The starting design is a 68-residue, three-helix minibinder with no well-defined position on its target, a Streptomyces immunity protein from a contact-dependent growth inhibition system. All structures and binding effects here are computed, not measured.

Target sequence: MTSVNRCRRCDQGRIVACRVRGRQDRVLVCEECDTVWESDQAPQATPPHLILEEYLARFGLPGLWSELEWLEAAPLPEAIRNLAGGYFHQDYDLDSGTPRQAVEAYGDEEPPEAVAALRAAVTELLAANPSERELARLWLGQAGAAYDPRDEGITMSRWFGLVLKVMEERE

Starting binder: SFLEDFFRRMPNPSRYQQRLFRAFLRFLEERERRGLSEEEEDEEGREKDRRYRELIESWERERRRRQQ

Computed backbone of the complex, before any changes:
Amino acid sequence: MTSVNRCRRCDQGRIVACRVRGRQDRVLVCEECDTVWESDQAPQATPPHLILEEYLARFGLPGLWSELEWLEAAPLPEAIRNLAGGYFHQDYDLDSGTPRQAVEAYGDEEPPEAVAALRAAVTELLAANPSERELARLWLGQAGAAYDPRDEGITMSRWFGLVLKVMEERE
Amino acid sequence: SFLEDFFRRMPNPSRYQQRLFRAFLRFLEERERRGLSEEEEDEEGREKDRRYRELIESWERERRRRQQ
């Protein structure tokens, strides 16, 4: 066991280094239990724990992960940015009725190399076994997609799995 | 205009860029067709405008980065 990112309170979550948006405050936060450690250079072993909601309330902020800026976020793959920007902009449903239909439109309308690039990017992304929050950050935050699969009870990993399947069907 | 300046710098947009551009043009045309009234230009409409412009500009920044 070599992961220093494992939450010592819940033994389940990965610890993410974040900064409160618009502030200098740096924290470590568990993705599963929302436990916060304010001293991100210290071992996470024994400080009094807070949960994210309590911590953010000190600044008058809602207890949402969207109030946090991830400090060491993975870069956004270009193909995923292109899917989100072109096919999931804020009026995408006028072009394609459902989210699946929008993904299918990418597969049908983009050249074969773009289809292959998206398939490769999603394959690599999922192979890294990313958390649900990391996937949401990439898709909704960094890529700016206007469709949130979680509003329909679909996990982010299942959403990207659907994208991968649609691309694979066009090979 | 913003789009005219952008097209001048990127004359051969990809299909996904064309979808975004068409969506933004539809947004602007709809705003104009509704009489350009401030009743129809609320915070949601201003946010849509910002998001469209940010997406378009992000592709310009990526293009310059790839040309280095």

Each variant carries mutations in the parent, the best binder so far, which is retained unless the variant surpasses it.

Problem. The parent has no reliable contacts to consult. What does Glu57→Arg + Trp59→Phe + Gln68→Ala, in helix 3 and the tail, do?

Solution. It brings a predicted loss. The binder's position remains uncertain, so contacts offer no explanation.

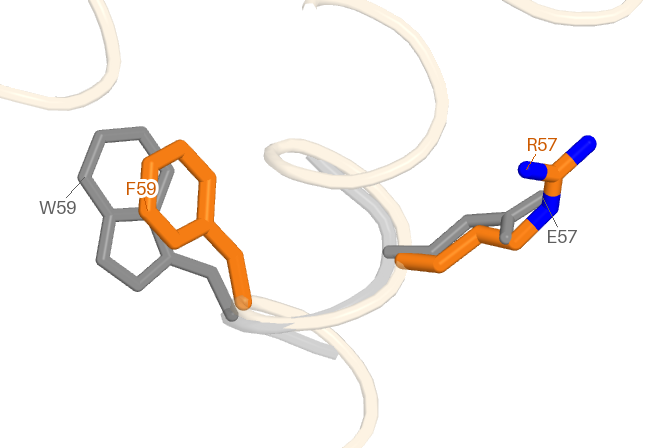
Trp59→Phe and Glu57→Arg, with old side chains gray and new ones orange; target residues, otherwise blue, are too distant to appear. Dashes in these pictures mark polar contacts in a single prediction; only those that persist from model to model count as bonds in the text.

Problem. How does the same parent respond to Tyr16→His + Lys48→Arg, in helices 2 and 3?

Solution. The pair is predicted to diminish binding, and no clear docking site emerges.

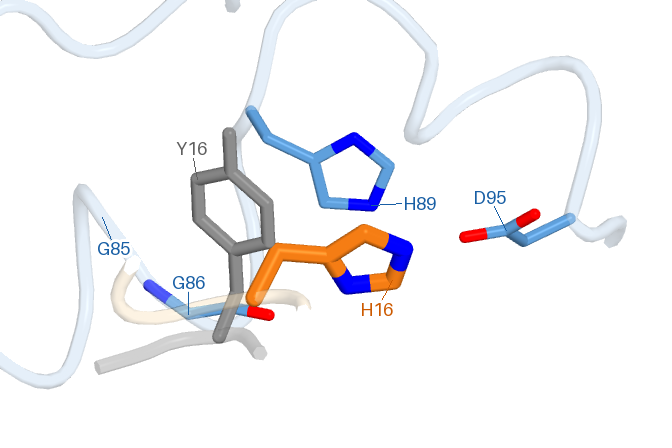
Tyr16→His with target Gly85, Gly86, His89 and Asp95.

Problem. Arg19→Phe + Trp59→Gln adds an aromatic ring to helix 2 and removes one from helix 3. What follows?

Solution. The exchange is predicted to destabilize the complex, whose arrangement stays unresolved.

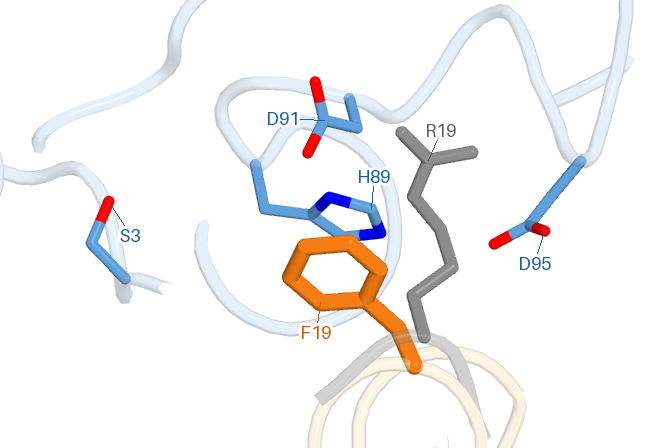
Arg19→Phe with target His89, Asp91 and Asp95.

Problem. What about Arg51→Gln + Trp59→Gln + Arg66→Lys, all in helix 3?

Solution. This is a predicted loss, again without a trustworthy interface to interpret.

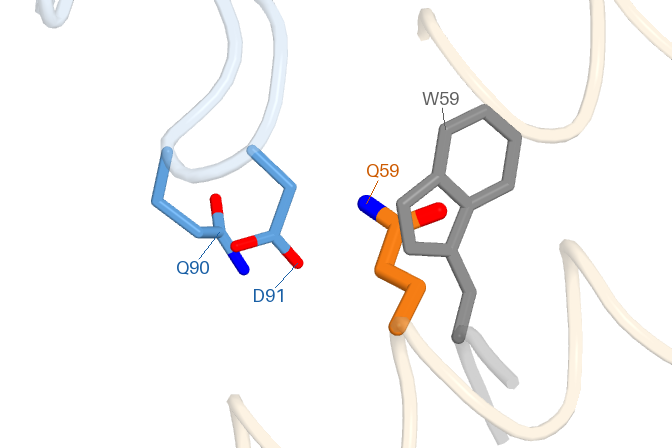
Trp59→Gln with target Gln90 and Asp91.

Problem. Arg26→Gln + Tyr52→Met + Leu55→Tyr removes a charge from helix 2 and moves a tyrosine along helix 3. How does it fare?

Solution. It is predicted to diminish binding, and the binder still finds no definite seat.

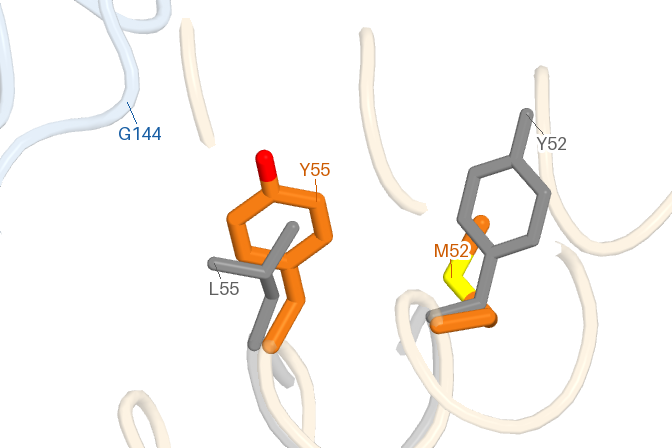
Tyr52→Met and Leu55→Tyr with target Gly144.

Problem. What happens with Tyr16→Asn + Arg19→Tyr + Arg66→Ile, which alters neighbouring turns of helix 2 and the end of helix 3?

Solution. A predicted loss results, with the placement too doubtful to show why.

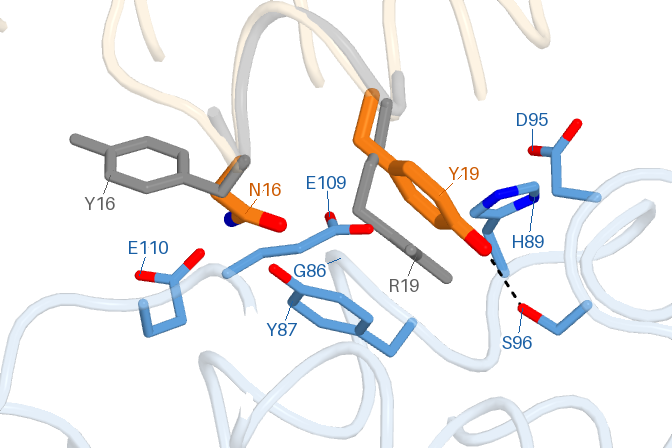
Arg19→Tyr and Tyr16→Asn with target Tyr87, His89, Glu109 and Glu110.

Problem. Tyr16→Ser + Glu47→Asn shrinks a side chain in helix 2 and removes a charge from helix 3. What is the effect?

Solution. The predicted gain is large, and this variant becomes the parent. The binder now docks in a defined way. Its Ser16 rests against target Asn82 and hydrogen-bonds to target Glu110 through both backbone and side chain, while its Asn47 has no lasting contact. A small hydroxyl residue probably fits where the tyrosine ring cannot, although neither mutation is tested alone.

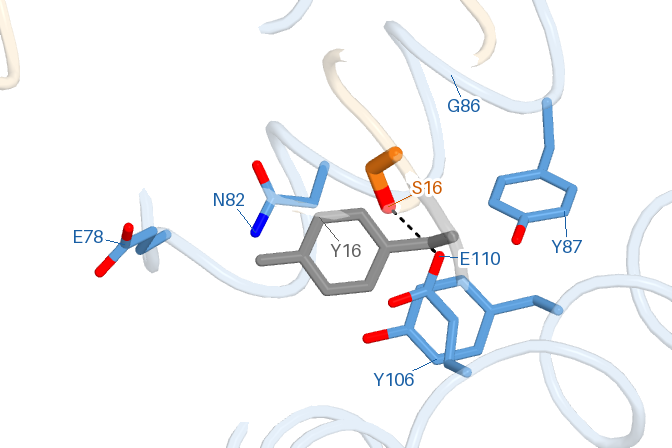
Tyr16→Ser with target Asn82, Tyr87 and Glu110.

Problem. Binder Ala23 lies against target His89, binder Phe27 grazes target Asp91, and binder Glu54 has no steady partner. What does Ala23→Gly + Phe27→Ile + Glu54→Ser do?

Solution. The modelled interface deteriorates. Binder Gly23 only brushes target His89 and Asp91, and binder Leu55 loses its packing against that histidine, although the new Ser54 reaches target Arg21. Glycine may cost both packing and helix stability.

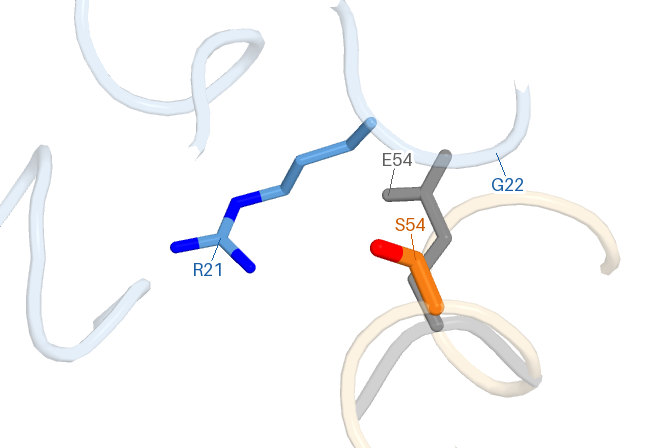
Glu54→Ser with target Arg21 and Gly22.

Problem. Ala23→Gln + Arg61→Phe replaces the alanine on target His89 and an arginine with no stable target contact. What results?

Solution. The variant is predicted to destabilize the complex greatly, and the defined docking disappears. Glutamine may be too large for the alanine's place, though the phenylalanine could also be responsible.

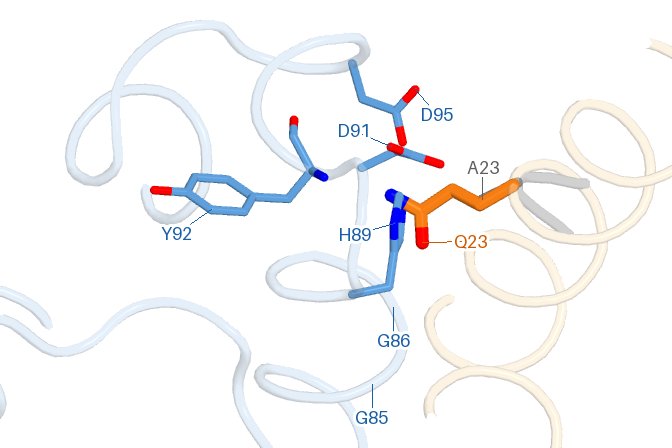
Ala23→Gln with target His89, Asp91 and Asp95.

Problem. In helix 3, Ser58 hydrogen-bonds to target Arg81, while binder Glu54 and Arg61 lack steady partners. How does Glu54→Asn + Ser58→Ile + Arg61→Met fare?

Solution. The modelled interface improves, and all three mutations pass into the parent. The binder shifts: its Asn54 hydrogen-bonds to target Asp34, and its Ile58 and Met61 both lie against target Trp65 and Trp70, with the isoleucine also meeting target Glu31. The nonpolar side chains plausibly cover the tryptophan rings, while a neutral amide suits an aspartate that would repel glutamate. Their individual shares cannot be separated.

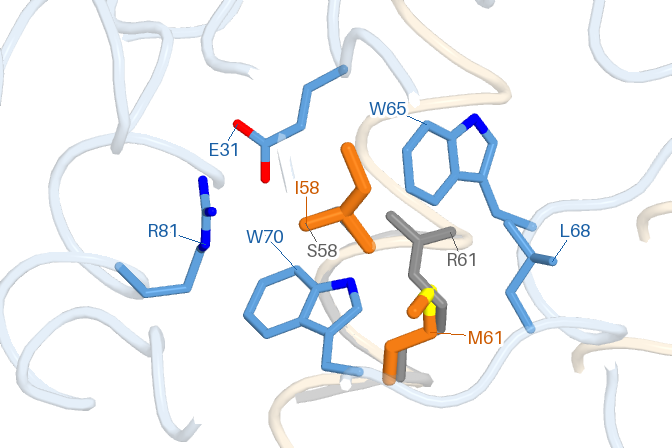
Arg61→Met and Ser58→Ile with target Glu31, Trp65, Trp70 and Arg81.

Problem. Binder Ser16 hydrogen-bonds to target Asn82 and Glu110, binder Asn54 does so to target Asp34, and binder Arg66 forms a salt bridge with target Glu78. What follows from Ser16→Asn + Asn54→Glu + Arg66→Tyr?

Solution. A large predicted loss follows, and the binder has no dependable position. Likely causes include crowding at binder position 16, an acid facing target Asp34, and the missing salt bridge.

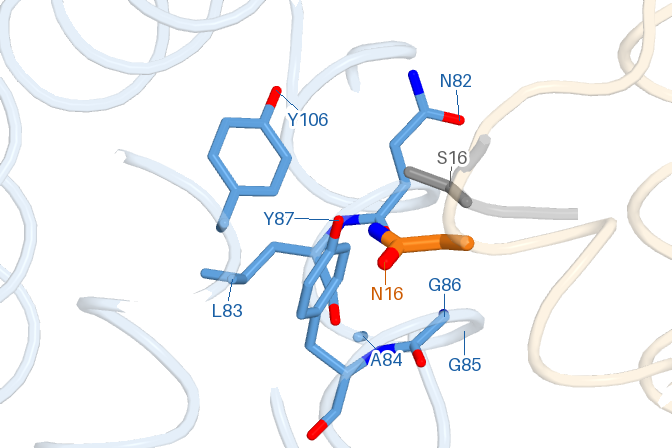
Ser16→Asn with target Asn82, Gly86 and Tyr87.

Problem. Binder Arg15 leans on target Glu110, whereas binder Arg63 has no persistent contact. What does Arg15→Ala + Arg63→Tyr do?

Solution. It is predicted to diminish binding. The alanine hardly reaches target Tyr87, Glu109 and Glu110, and binder Asn54 loses its bond to target Asp34. Removing a positive charge beside two glutamates is a plausible cost.

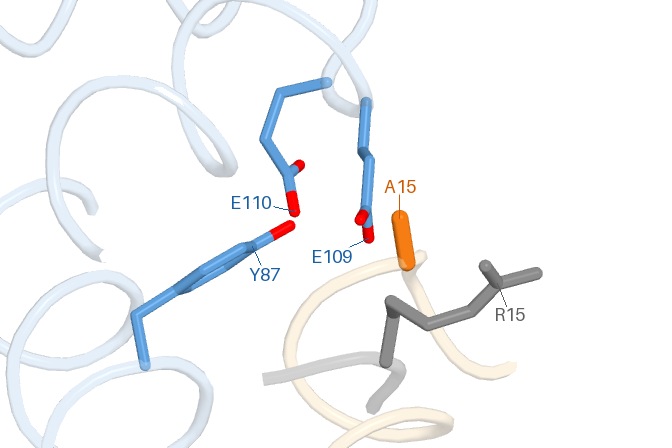
Arg15→Ala with target Tyr87, Glu109 and Glu110.

Problem. Binder Arg50 hydrogen-bonds to the backbone of target Glu32, binder Glu62 touches target Trp70 and pairs with target Arg81, and binder Arg64 lies near target Arg21. What is the effect of Arg50→Ser + Glu62→Arg + Arg64→Asn?

Solution. The modelled interface deteriorates sharply. The binder shifts, its Ser50 and Asn64 hold no steady contacts, and its Arg62 sits against target Arg81. Turning a salt bridge into a meeting of like charges probably contributes.

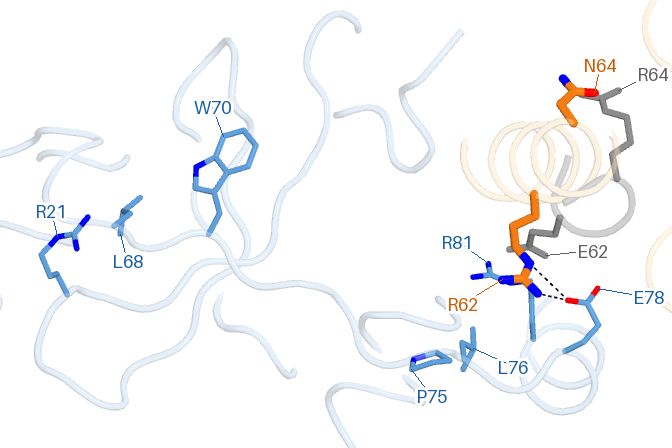
Glu62→Arg and Arg64→Asn with target Arg21, Trp70 and Arg81.

Problem. Ala23→Met + Arg50→Met + Arg66→Leu replaces the partners of target His89, Glu32 and Glu78, respectively. How does the complex respond?

Solution. The mutations are predicted to destabilize it severely, leaving no clear binding arrangement. Bulk beside the histidine and the removal of two arginines from acidic surroundings may both matter.

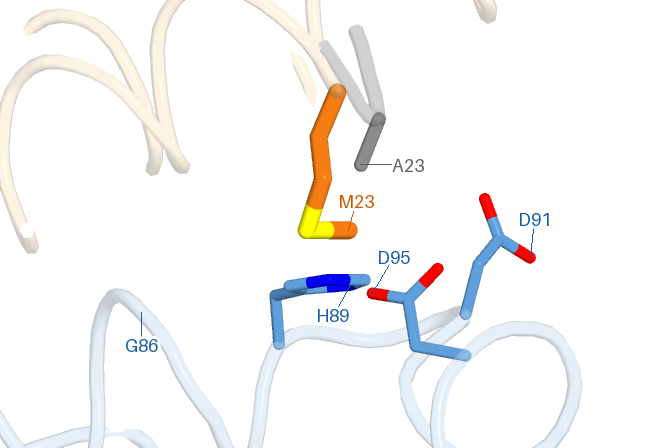
Ala23→Met with target Gly86, His89, Asp91 and Asp95.

Problem. Binder Ala23 meets target His89, and binder Met61 covers target Trp65 and Trp70. What about Ala23→Tyr + Met61→Ser?

Solution. The predicted loss is large, and docking becomes uncertain. Serine would cover the tryptophans poorly, and tyrosine may overfill the alanine's space, consistent with the glutamine and methionine variants there.

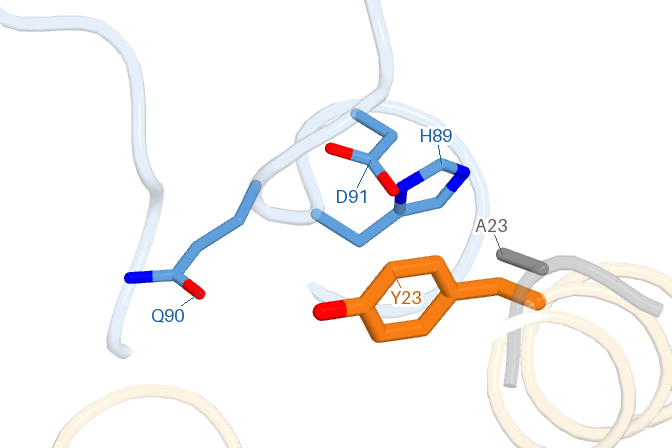
Ala23→Tyr with target His89, Gln90 and Asp91.

Problem. Binder Arg19 hydrogen-bonds to target Gly86 and Ser96 and pairs with target Glu109. Binder Leu20 touches target His89, while binder Lys48 contacts target Gln90 and pairs with target Asp91. What does Arg19→Lys + Leu20→Arg + Lys48→Gln do?

Solution. It is predicted to diminish binding greatly, with no settled placement. Lysine may not reproduce arginine's branched hydrogen bonding, a charge replaces nonpolar packing, and glutamine cannot form a salt bridge. Any of these could contribute.

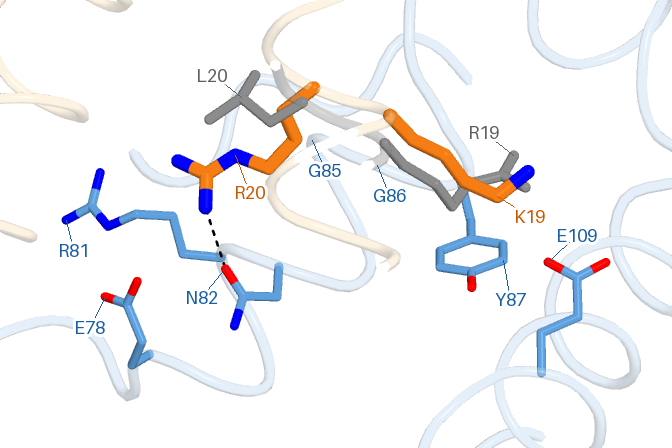
Arg19→Lys and Leu20→Arg with target Arg81, Gly86, Tyr87 and Glu109.

Problem. Binder Ser16 bonds to target Asn82 and Glu110, binder Glu29 has no regular partner, and binder Arg65 skims target Trp70, Glu72 and Ala73. How does Ser16→Thr + Glu29→Arg + Arg65→Val fare?

Solution. It is predicted to boost binding and becomes the parent. The new Thr16 keeps a hydrogen bond to target Glu110 and packs against it and target Asn82, while binder Arg29 and Val65 make no lasting contact. Elsewhere, binder Trp59 gains packing with target Gly86, though binder Arg66 loses its salt bridge. Threonine may help by adding a methyl group while retaining the hydroxyl, but its effect is not isolated.

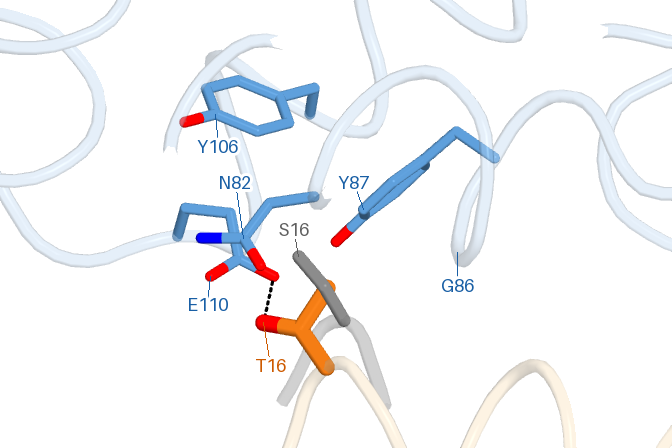
Ser16→Thr with target Asn82, Tyr87 and Glu110.

Problem. Leu20→Phe + Lys48→Gln + Leu55→Ala changes the leucine on target His89, the lysine at target Gln90 and Asp91, and the leucine on target Arg81. What results?

Solution. There is a large predicted loss, and the binder can no longer be placed reliably. Altered packing at both leucine positions may compound the removal of the salt bridge.

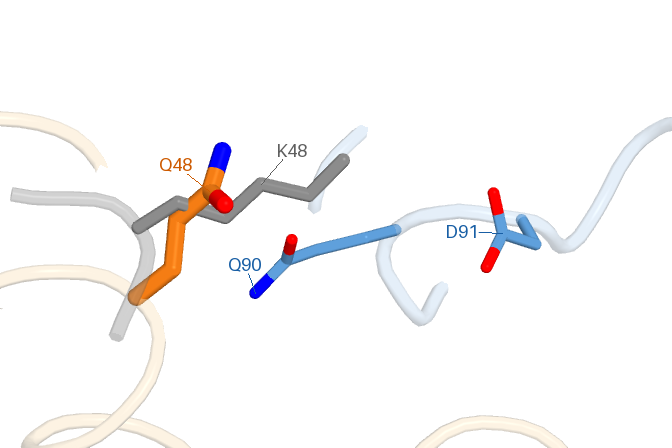
Lys48→Gln with target Gln90 and Asp91.

Problem. Leu20→Ala + Lys48→Phe + Glu62→Tyr replaces a packing partner of target His89 and the salt-bridge partners of target Asp91 and Arg81. What happens?

Solution. The variant is predicted to destabilize the complex strongly, and its position is unresolved. Aromatic rings presumably cannot substitute for the charge pairs, and alanine offers less packing surface than leucine.

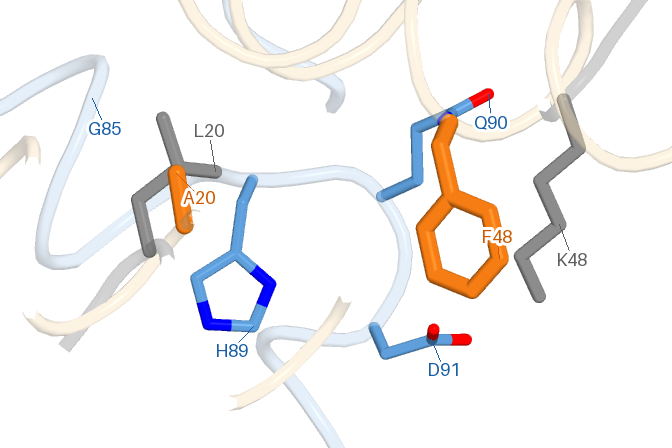
Lys48→Phe and Leu20→Ala with target His89, Gln90 and Asp91.

The best design overall is the starting binder with Tyr16→Thr + Glu29→Arg + Glu47→Asn + Glu54→Asn + Ser58→Ile + Arg61→Met + Arg65→Val. It shows a large predicted gain over the start and a confidently modelled interface.

Final binder: SFLEDFFRRMPNPSRTQQRLFRAFLRFLRERERRGLSEEEEDEEGRNKDRRYRNLIEIWEMERRVRQQ

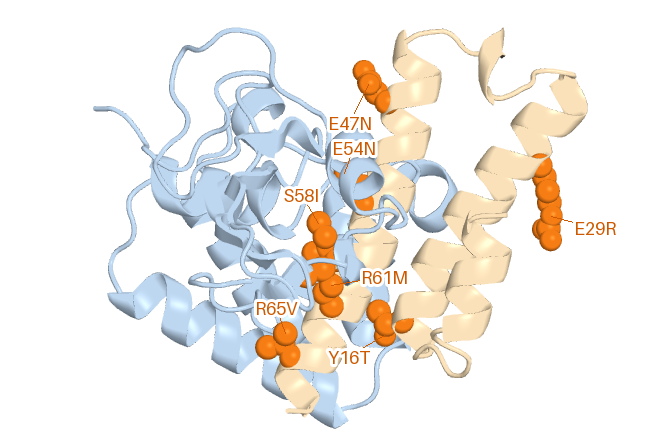
The final complex, with the target pale blue, the binder pale orange and side chains that differ from the start as orange spheres.

The predictions favor a binder that engages this target through helices 2 and 3, although the preferences at single positions are inferred from grouped mutations. On helix 2, they favor serine or threonine at position 16, against target Asn82 and Glu110, and arginines at 15 and 19, facing target Glu110 and Glu109. Binder Leu20 and the small Ala23 supply nonpolar packing against target His89.

On helix 3, they favor nonpolar side chains at 58 and 61 over target Trp65 and Trp70, with a neutral amide at 54 for target Asp34. Binder Leu55 and Trp59 pack against the target helix bearing Arg81. Complementary charges flank this patch: binder Lys48 pairs with target Asp91, and binder Glu62 with target Arg81.

The predictions argue against tyrosine, histidine or asparagine at binder position 16, glycine or bulky residues at 23, a positive charge at 62, and combinations that remove the Lys48 salt bridge while replacing Leu20.